User: Which surface does this antibody Fv cover on its target, a PqqD family peptide modification chaperone from Terriglobus albidus?

Target: MFSAEGGSMSSDSMSPDSMSPDSMTPDSIPQMTPGYRLHPTQDVVLIPEGVLELSGPSRDILLEVDGRRTVREIVHNLAAKYEGADENEMLDDVVALLGRLAERGVLQG

Starting Fv: VH: EVQLQQSGPELEKPGASVKISCKASGYTFTYRPTNWVKQSNGKSLEWIGNIFVANGNTSYNQKFKGRATLTVDKSSSTAYMQLKSLTSEDSAVYYCARKPSLSQPGLYWGQGTTLTVSS VL: DIQMTQSPASLSASVGETVTITCRASKNINDDLAWYQQKQGKSPQLLVYNADNLEEGVPSRFSGSGSGTQFSLKINSLQPEDFGSYYCQHDFSTPLTFGGGTKLEIK

Modelled complex:
């Protein structure tokens, strides 16, 4: 479930301890939630309670998440791999995708 | 403007294979998935699988794994779905479809390809 | 696999009426739900994404609502061009699955 307040006033968004990861930005440094790991071949995240199923494209993007690079850096690297990629459009798309994964508890950052 | 143009109607015999094409135009973001969906009896919709255009990675619905094969030709911006060992149960309309973005639920659909399998 | 249970399977209504179609997911899918309209002989057309966001160009008499496992599509002031079939679909995980559809007939 997502709250629409992701675009709320900046002063309200400065409550980091209560902050939902749904505020993913190009400068965020996403990281897999501790104890979660991507299955080596399947579209699932392994979690302590079992598995959390993904849609297919999410796995390919999560392979790049390392807890060290910003989303912008991840997208720059991905765009270099794919001929004809529009890096700015790709950035918006990946930011949104990682934000939805963070809402599901897969990511923090 | 983005369009998905599918190949024309197919008539096949049981046991044969068919390959349906889906040409994308106006699409410049190469890593969005192309989805394939079967519609039976003008009503029931079943996801067959998807393929990530940029690298060819696939995910399949278990019901179709082993019978359906999804591929892409990046140079022509064309996705393909091959279905083998056809039976009359495979008679349906097949759609290719793409997501507007990776994060957004929802699909934009091609015009559909009617497959008829009869002896 | 997440089952999408859509109801009613068919519905007849008069022009000007308000109708509601429902969709239930067998597991929590957050707001990862889309609604489609399919006219006879045509491809499905996206109406709603993220459960309650109206696709560009879709008339404001359509609205989506819900989250988790319970979702609704509401059509206010039904028009003759609204007849056809309606489907929900989740994109929370693979496989993507669809509701069984609702055939809306105008009286």
């Amino acid at each position: 479930m997502f709250s629409a307040e992701g675009g709320s006033m900046s002063s309200d968004s400065m409550s980091p301890d209560s902050m939902s990861p749904d505020s993913m930005t190009p400068d965020s440094i996403p990281q897999m939630t501790p104890g979660y790991r991507l299955h080596p071949t399947q579209d699932v995240v392994l979690i302590p309670e079992g598995v959390l199923e993904l849609s297919g494209p999410s796995r390919d993007i999560l392979l790049e998440v390392d807890g060290r690079r910003t989303v912008r850096e991840i997208v720059h690297n991905l765009a270099a791999k794919y001929e004809g990629a529009d890096e700015n459009e790709m950035l918006d798309d990946v930011v949104a995708l990682l934000g939805r994964l963070a809402e599901r508890g897969v990511l923090q950052g | 403007e983005v369009q998905l143009q599918q190949s024309g109607p197919e008539l096949e015999k049981p046991g044969a294979s068919v390959k349906i094409s889906c040409k994308a135009s106006g699409y410049t973001f190469t890593y969005r998935p192309t989805n394939w969906v079967k519609q039976s009896n003008g009503k029931s919709l079943e996801w067959i699988g998807n393929i990530f255009v940029a690298n060819g990675n696939t995910s399949y619905n278990q019901k179709f794994k082993g019978r359906a094969t999804l591929t892409v030709d990046k140079s022509s911006s064309t996705a393909y779905m091959q279905l083998k060992s056809l039976t009359s149960e495979d008679s349906a309309v097949y759609y290719c479809a793409r997501k507007p973005s990776l994060s957004q639920p929802g699909l934009y659909w091609g015009q559909g390809t009617t497959l008829t399998v009869s002896s | 696999d997440i089952q999408m249970t859509q109801s009613p399977a068919s519905l007849s209504a008069s022009v000007g009426e308000t109708v509601t179609i429902t969709c239930r997911a067998s597991k929590n899918i957050n707001d990862d739900l889309a609604w489609y309209q399919q006219k006879q002989g045509k491809s499905p057309q996206l109406l709603v994404y993220n459960a309650d966001n109206l696709e560009e160009g879709v008339p404001s008499r359509f609205s989506g609502s819900g989250s988790g496992t319970q979702f609704s599509l509401k059509i206010n002031s039904l028009q003759p061009e609204d007849f056809g079939s309606y489907y929900c679909q989740h994109d929370f995980s693979t496989p993507l699955t669809f509701g069984g559809g609702t055939k809306l007939e105008i009286k």

Advisor: It covers a largely helical face, plus neighbouring loops and a short strand. The structures here are computed, and each verdict rests on a predicted interface rather than a measured affinity. Numbering is sequential along each chain. Binder residues are marked heavy or light; all others are the target's.

User: Heavy Tyr31 in CDR-H1 rests against Tyr82 and Met90, and light Asp32 in CDR-L1 forms a salt bridge with Arg100. What does heavy p.Tyr31Ile/light p.Asp32Ile do?

Advisor: Predicted affinity is much lower, with no reliable binding arrangement. Losing either the aromatic ring or the charge pair could be responsible.

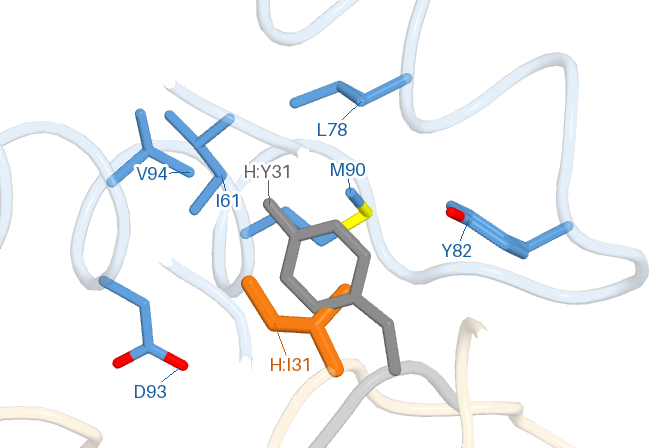
Heavy p.Tyr31Ile near Tyr82 and Met90, with the old side chain gray, the new one orange and target residues blue. The close-ups each come from a single predicted structure, whose polar contacts are dashed; some don't hold up in repeat predictions, and the text doesn't count them.

User: And heavy p.Ser103Lys/light p.Ser93Tyr? The heavy serine, in CDR-H3, contacts Ala96, Leu97 and Arg100; the light one, in CDR-L3, contacts Glu53 and Leu54.

Advisor: This candidate has lower predicted affinity and cannot be placed confidently. Both replacements may be too bulky, and lysine would bring positive charge near Arg100.

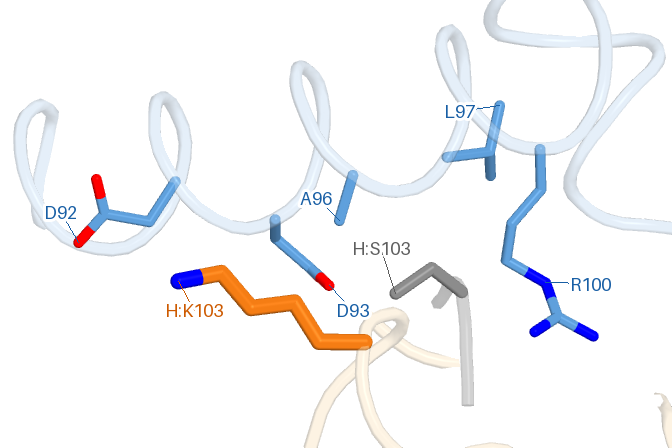
Heavy p.Ser103Lys overlaid on the earlier pose, near Ala96, Leu97 and Arg100.

User: Heavy Ser59 in CDR-H2 hydrogen-bonds to Asp43, while light Asp32 pairs with Arg100. What about heavy p.Ser59Asn/light p.Asp32Met?

Advisor: Predicted affinity is lower, and the placement is again uncertain. Methionine cannot form the salt bridge, a plausible but unisolated cause.

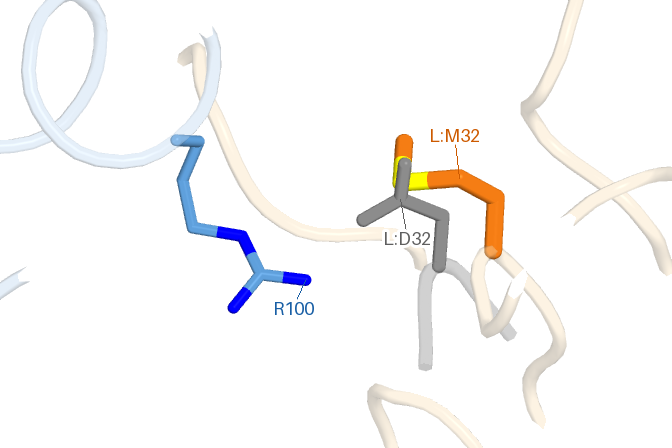
Light p.Asp32Met beside Arg100.

User: How about heavy p.Tyr31Trp/light p.Asn30Ile? The tyrosine meets Tyr82 and Met90; the asparagine grazes Arg104.

Advisor: Predicted affinity is higher, making this the current lead. The Fv shifts, and heavy Trp31 contacts Pro57, Tyr82, Glu89, Met90 and Val94 while hydrogen-bonding to Asp93. Light Ile30 meets Glu103, and heavy Thr28 and heavy Asn57 gain hydrogen bonds. The larger ring probably fills this mostly hydrophobic patch better, though either change may contribute.

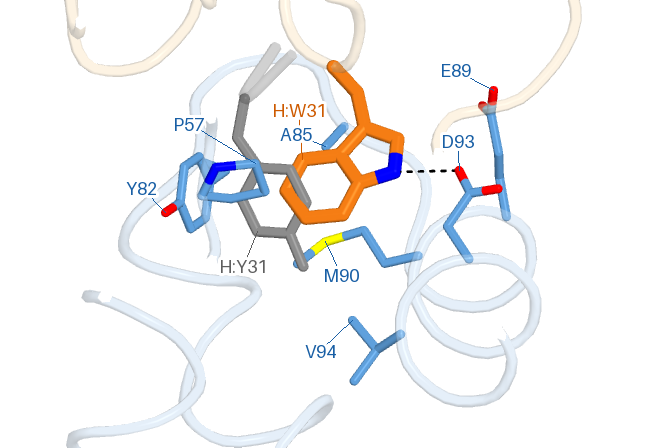
Heavy p.Tyr31Trp among Pro57, Tyr82, Met90, Asp93 and Val94.

User: Light Asp32 still pairs with Arg100, and light Asp91 has no steady partner. What happens with light p.Asp32Trp/p.Asp91Arg?

Advisor: The result is much lower predicted affinity and no dependable pose. Removing both acids and adding arginine probably suits the positive Arg100 poorly.

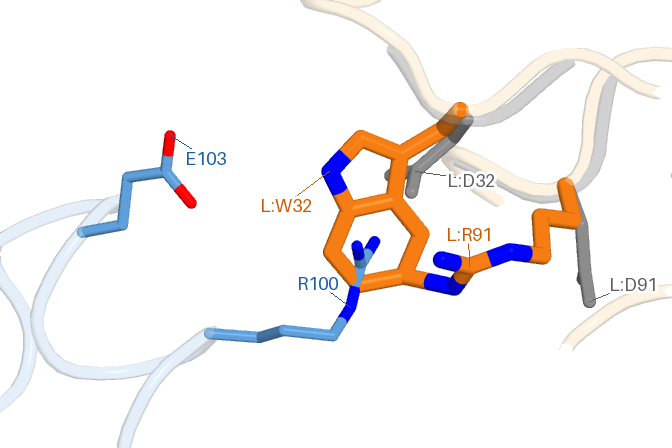
Light p.Asp32Trp/p.Asp91Arg overlaid on the earlier pose, near Arg100 and Glu103.

User: What of heavy p.Ser101Gly/light p.Ile30Leu? The serine brushes Asp93, and the isoleucine lies against Glu103.

Advisor: Predicted affinity is about the same, so the current lead stays. Heavy Gly101 still brushes Asp93, and light Leu30 rests on Arg104. Both positions appear to tolerate modest changes.

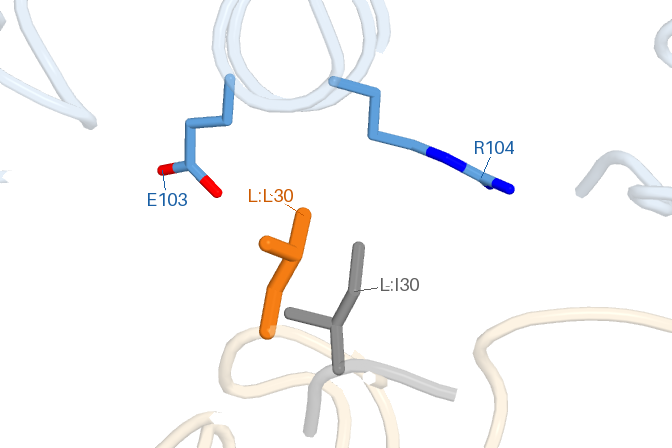
Light p.Ile30Leu near Glu103 and Arg104.

User: Heavy Thr28 hydrogen-bonds to Glu89, and heavy Leu102 sits against Pro57 and Asp93. How does heavy p.Thr28Pro/p.Leu102Tyr fare?

Advisor: It has lower predicted affinity. Heavy Tyr102 adds Met1 and Leu97 contacts, but heavy Pro28 cannot donate a hydrogen bond, and in the shifted pose light Phe92 loses its bond to Arg104. Those losses may outweigh the extra packing.

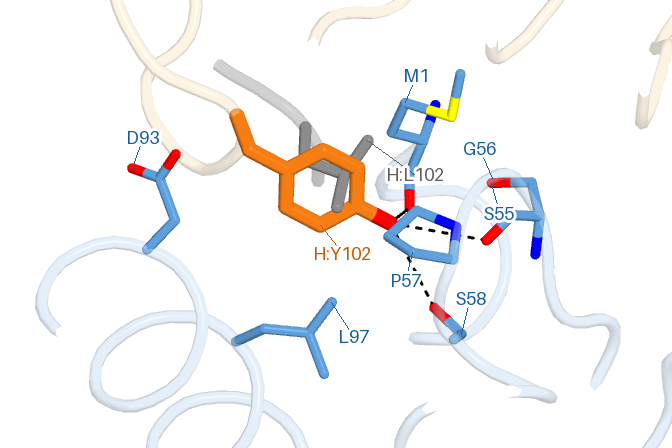
Heavy p.Leu102Tyr near Met1, Pro57, Asp93 and Leu97.

User: Consider heavy p.Trp31Met/light p.Asp32Ile/p.Thr94Tyr. The old residues respectively fill the Tyr82 patch, pair with Arg100 and skim Glu53.

Advisor: Predicted affinity is far lower, and no trustworthy pose emerges. Giving up both the broad ring and the salt bridge probably costs too much.

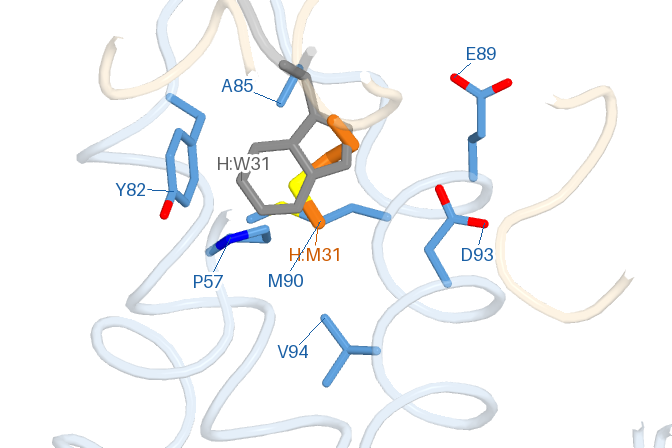
Heavy p.Trp31Met near Pro57, Tyr82 and Met90.

User: And heavy p.Thr28Ser/p.Gln104Lys? The threonine hydrogen-bonds to Glu89; the glutamine has no lasting contact.

Advisor: Higher predicted affinity makes this candidate the current lead. Heavy Ser28 keeps the hydrogen bond and heavy Lys104 finds no steady partner, so the contacts do not explain the gain.

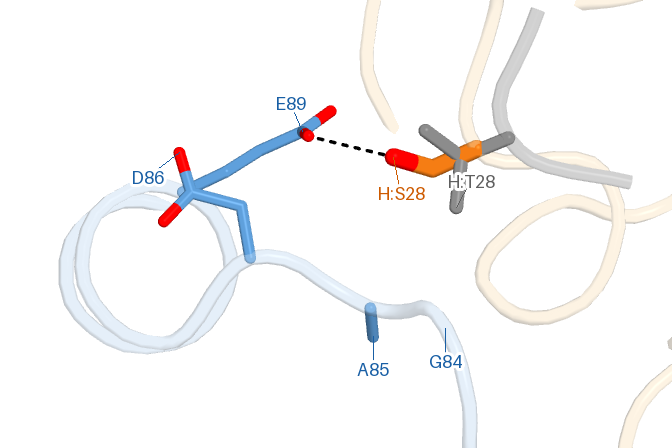
Heavy p.Thr28Ser beside Ala85, Asp86 and Glu89.

User: Heavy Ser59 now lacks a stable partner, heavy Ser101 grazes Asp93, and light Asp32 pairs with Arg100. What about heavy p.Ser59Asp/p.Ser101Tyr/light p.Asp32Asn?

Advisor: Predicted affinity comes out lower. The heavy replacements only skim Ser55 and Asp93, heavy Trp31 loses packing against Asp93, and light Asn32 lets go of Arg100. Since asparagine resembles aspartate in shape, that pairing probably needs the charge.

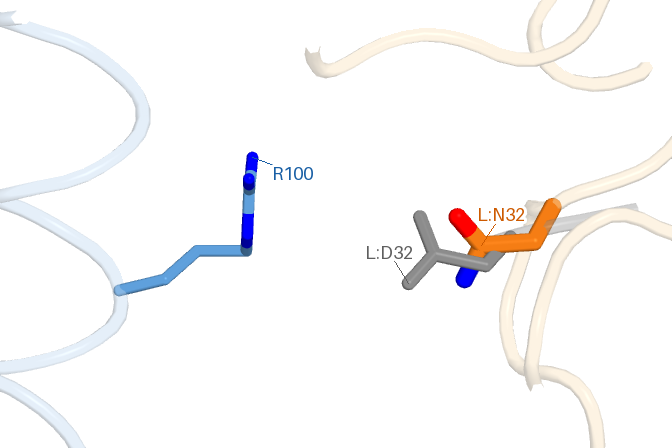
Light p.Asp32Asn beside Arg100.

User: What does heavy p.Trp31Tyr/p.Arg32Tyr/light p.Ile30Leu give? The tryptophan fills its patch, the arginine pairs with Glu89, and the isoleucine now brushes Ser3.

Advisor: Predicted affinity is essentially unchanged, and the current lead stands. Heavy Tyr31 loses Asp93 and Val94, heavy Tyr32 loses the salt bridge, and light Leu30 meets Arg104. The shifted pose may compensate through new bonds, including a salt bridge from light Asp31 to Arg104.

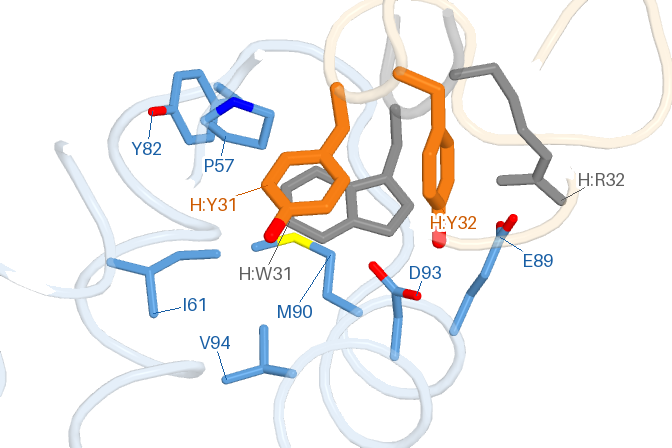
Heavy p.Trp31Tyr/p.Arg32Tyr near Tyr82, Glu89, Met90 and Asp93.

User: Heavy Asn57 hydrogen-bonds to Asp43 and the Gly56 backbone, while heavy Lys99 has no steady contact. How does heavy p.Asn57Lys/p.Lys99Glu do?

Advisor: Predicted affinity is higher, and this becomes the current lead. Heavy Lys57 forms a salt bridge with Asp43; heavy Glu99 remains unpaired. The Fv shifts, letting heavy Ser28 meet Ala85 and add hydrogen bonds to the Asp86 backbone and Glu89. Either the charge pair or the reseating could help.

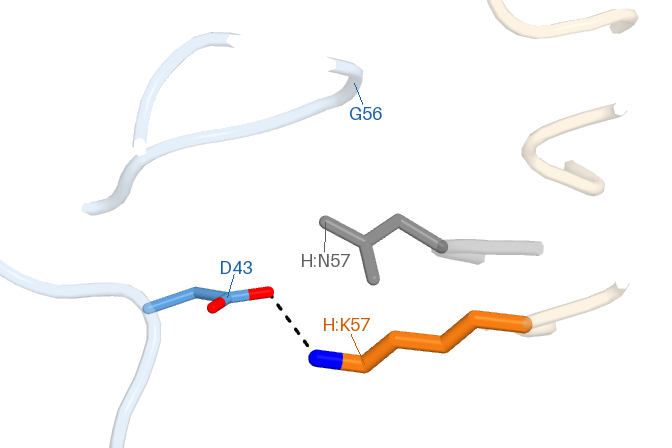
Heavy p.Asn57Lys near Asp43 and Gly56.

User: And heavy p.Pro33Val/p.Phe52Asn/p.Ser103Ala? The proline touches Gly56, the phenylalanine Gly56, Pro57 and Tyr82, and the serine Ala96 and Arg100.

Advisor: With higher predicted affinity, it takes over as the current lead. Heavy Val33 and heavy Asn52 only graze Gly56, while heavy Ala103 keeps the packing but loses a backbone hydrogen bond to Arg100. These thinner contacts leave the improvement unexplained.

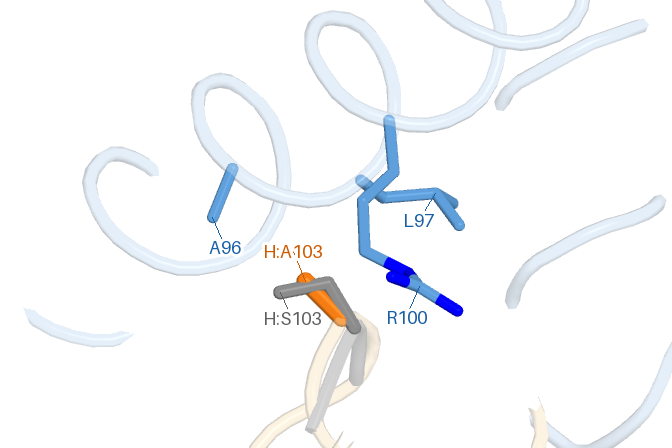
Heavy p.Ser103Ala beside Ala96, Leu97 and Arg100.

User: Heavy Trp31 now also reaches Ile61, heavy Ala103 meets Ala96 and Arg100, and light Ile30 meets Arg104. What about heavy p.Trp31Tyr/p.Ala103Ser/light p.Ile30Phe?

Advisor: Here predicted affinity is much lower. Heavy Tyr31 misses Ile61 and Val94, heavy Ser103 trades Arg100 for Asp93, and light Phe30 stays on Arg104. The pose moves and heavy Ser28 loses its hydrogen bonds. Tyrosine was tolerated earlier, so the combination or the shift may be responsible.

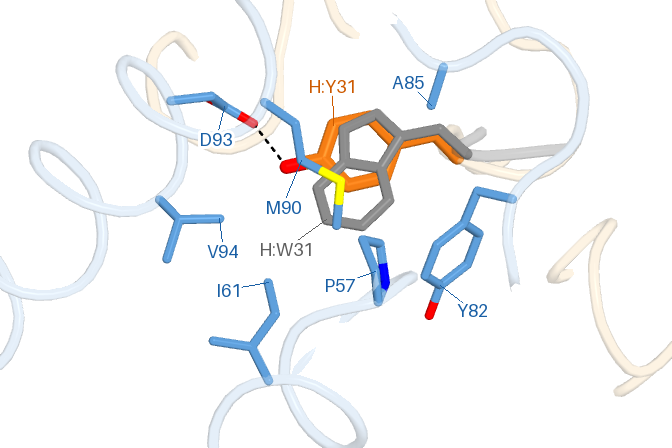
Heavy p.Trp31Tyr near Ile61, Tyr82, Met90 and Val94.

User: How about heavy p.Ala54Ser/light p.Ile30Tyr, at residues resting on Tyr82 and Arg104 respectively?

Advisor: Predicted affinity holds about level, leaving the current lead in place. Both contacts persist, suggesting that heavy position 54 accepts another small residue and light position 30 accepts a ring.

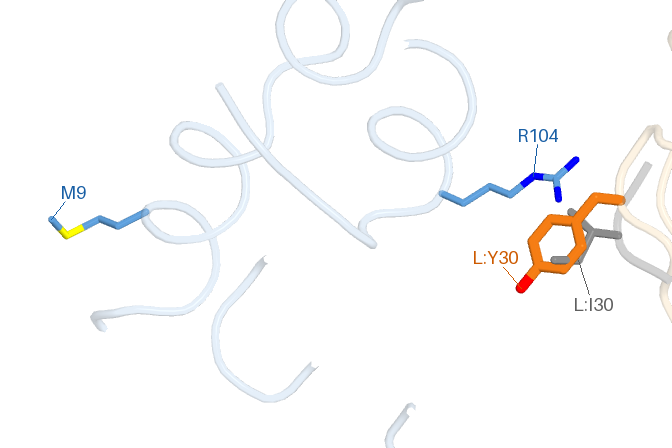
Light p.Ile30Tyr near Met9 and Arg104.

User: Heavy Arg32 pairs with Glu89 and Asp93, heavy Ser101 skims Asp93, and light Asp31 pairs with Arg100 and Arg104. What follows from heavy p.Arg32Tyr/p.Ser101Thr/light p.Asp31Tyr?

Advisor: Lower predicted affinity follows. Heavy Tyr32 hydrogen-bonds to both acids, heavy Thr101 still skims Asp93, and light Tyr31 merely leans on Arg104. Losing salt bridges on both chains at once is the likely cost.

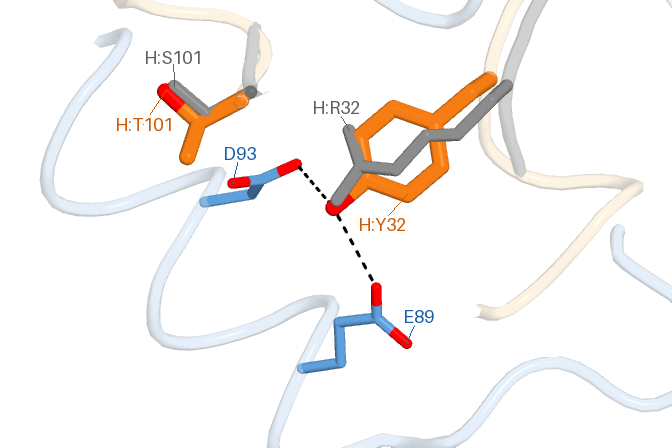
Heavy p.Arg32Tyr/p.Ser101Thr beside Glu89 and Asp93.

User: And heavy p.Leu102Phe/light p.Thr94Lys? The leucine contacts Pro57, Asp93 and Leu97; the threonine hydrogen-bonds to Glu53 through both backbone and side chain.

Advisor: Predicted affinity is lower. In a shifted pose, heavy Phe102 loses Asp93, and light Lys94 keeps only the backbone bond, forming no salt bridge. Both sites may prefer the more compact originals.

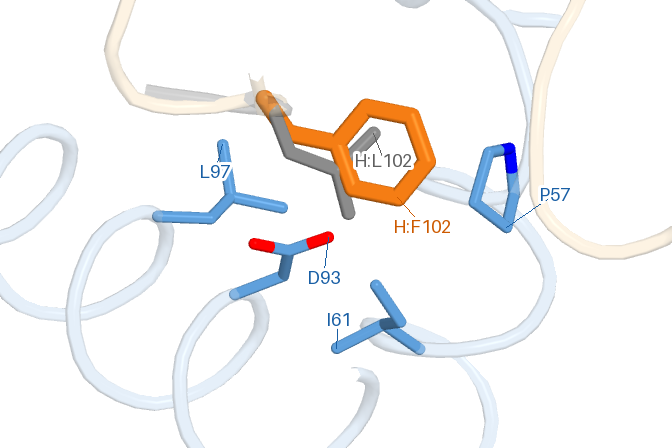
Heavy p.Leu102Phe near Pro57, Asp93 and Leu97.

User: Which design is best overall?

Advisor: The best carries heavy p.Thr28Ser/p.Tyr31Trp/p.Pro33Val/p.Phe52Asn/p.Asn57Lys/p.Lys99Glu/p.Ser103Ala/p.Gln104Lys/light p.Asn30Ile. Its interface is confidently modelled, and its predicted affinity is much higher than the start's.

Final Fv: VH: EVQLQQSGPELEKPGASVKISCKASGYSFTWRVTNWVKQSNGKSLEWIGNINVANGKTSYNQKFKGRATLTVDKSSSTAYMQLKSLTSEDSAVYYCAREPSLAKPGLYWGQGTTLTVSS VL: DIQMTQSPASLSASVGETVTITCRASKNIIDDLAWYQQKQGKSPQLLVYNADNLEEGVPSRFSGSGSGTQFSLKINSLQPEDFGSYYCQHDFSTPLTFGGGTKLEIK

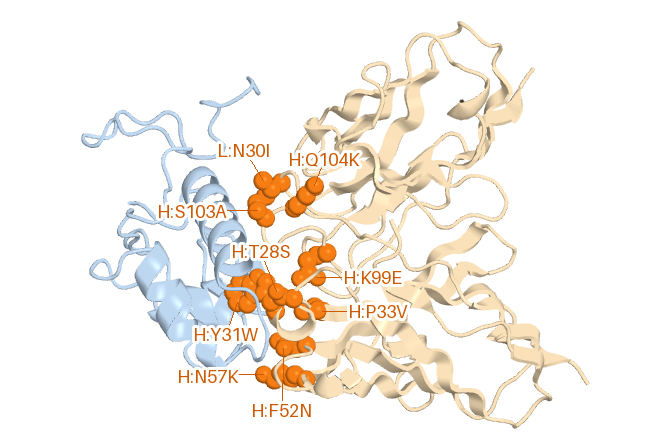
The whole final complex, target pale blue and binder pale orange, with side chains that differ from the start as orange spheres.

User: So what does this target want from a binder?

Advisor: Because changes came in groups, individual preferences are inferences. The predictions favor a large aromatic at heavy position 31, preferably tryptophan, covering Pro57, Ile61, Tyr82, Met90 and Val94 and hydrogen-bonding to Asp93. They also favor matched charges: heavy Arg32 facing Glu89 and Asp93, and light Asp31 and light Asp32 facing Arg100 and Arg104.

Around these, small hydroxyl side chains suit heavy position 28 at Glu89 and light position 94 at Glu53. Heavy Leu102 fits against Pro57 and Leu97, and heavy Ala103 against Ala96. Light position 30 accepts varied bulky residues.

The predictions argue against a non-aromatic residue at heavy position 31, rings at heavy position 102 and lysine at heavy position 103. Most consistently, they argue against replacing light Asp32: every candidate without it has lower predicted affinity.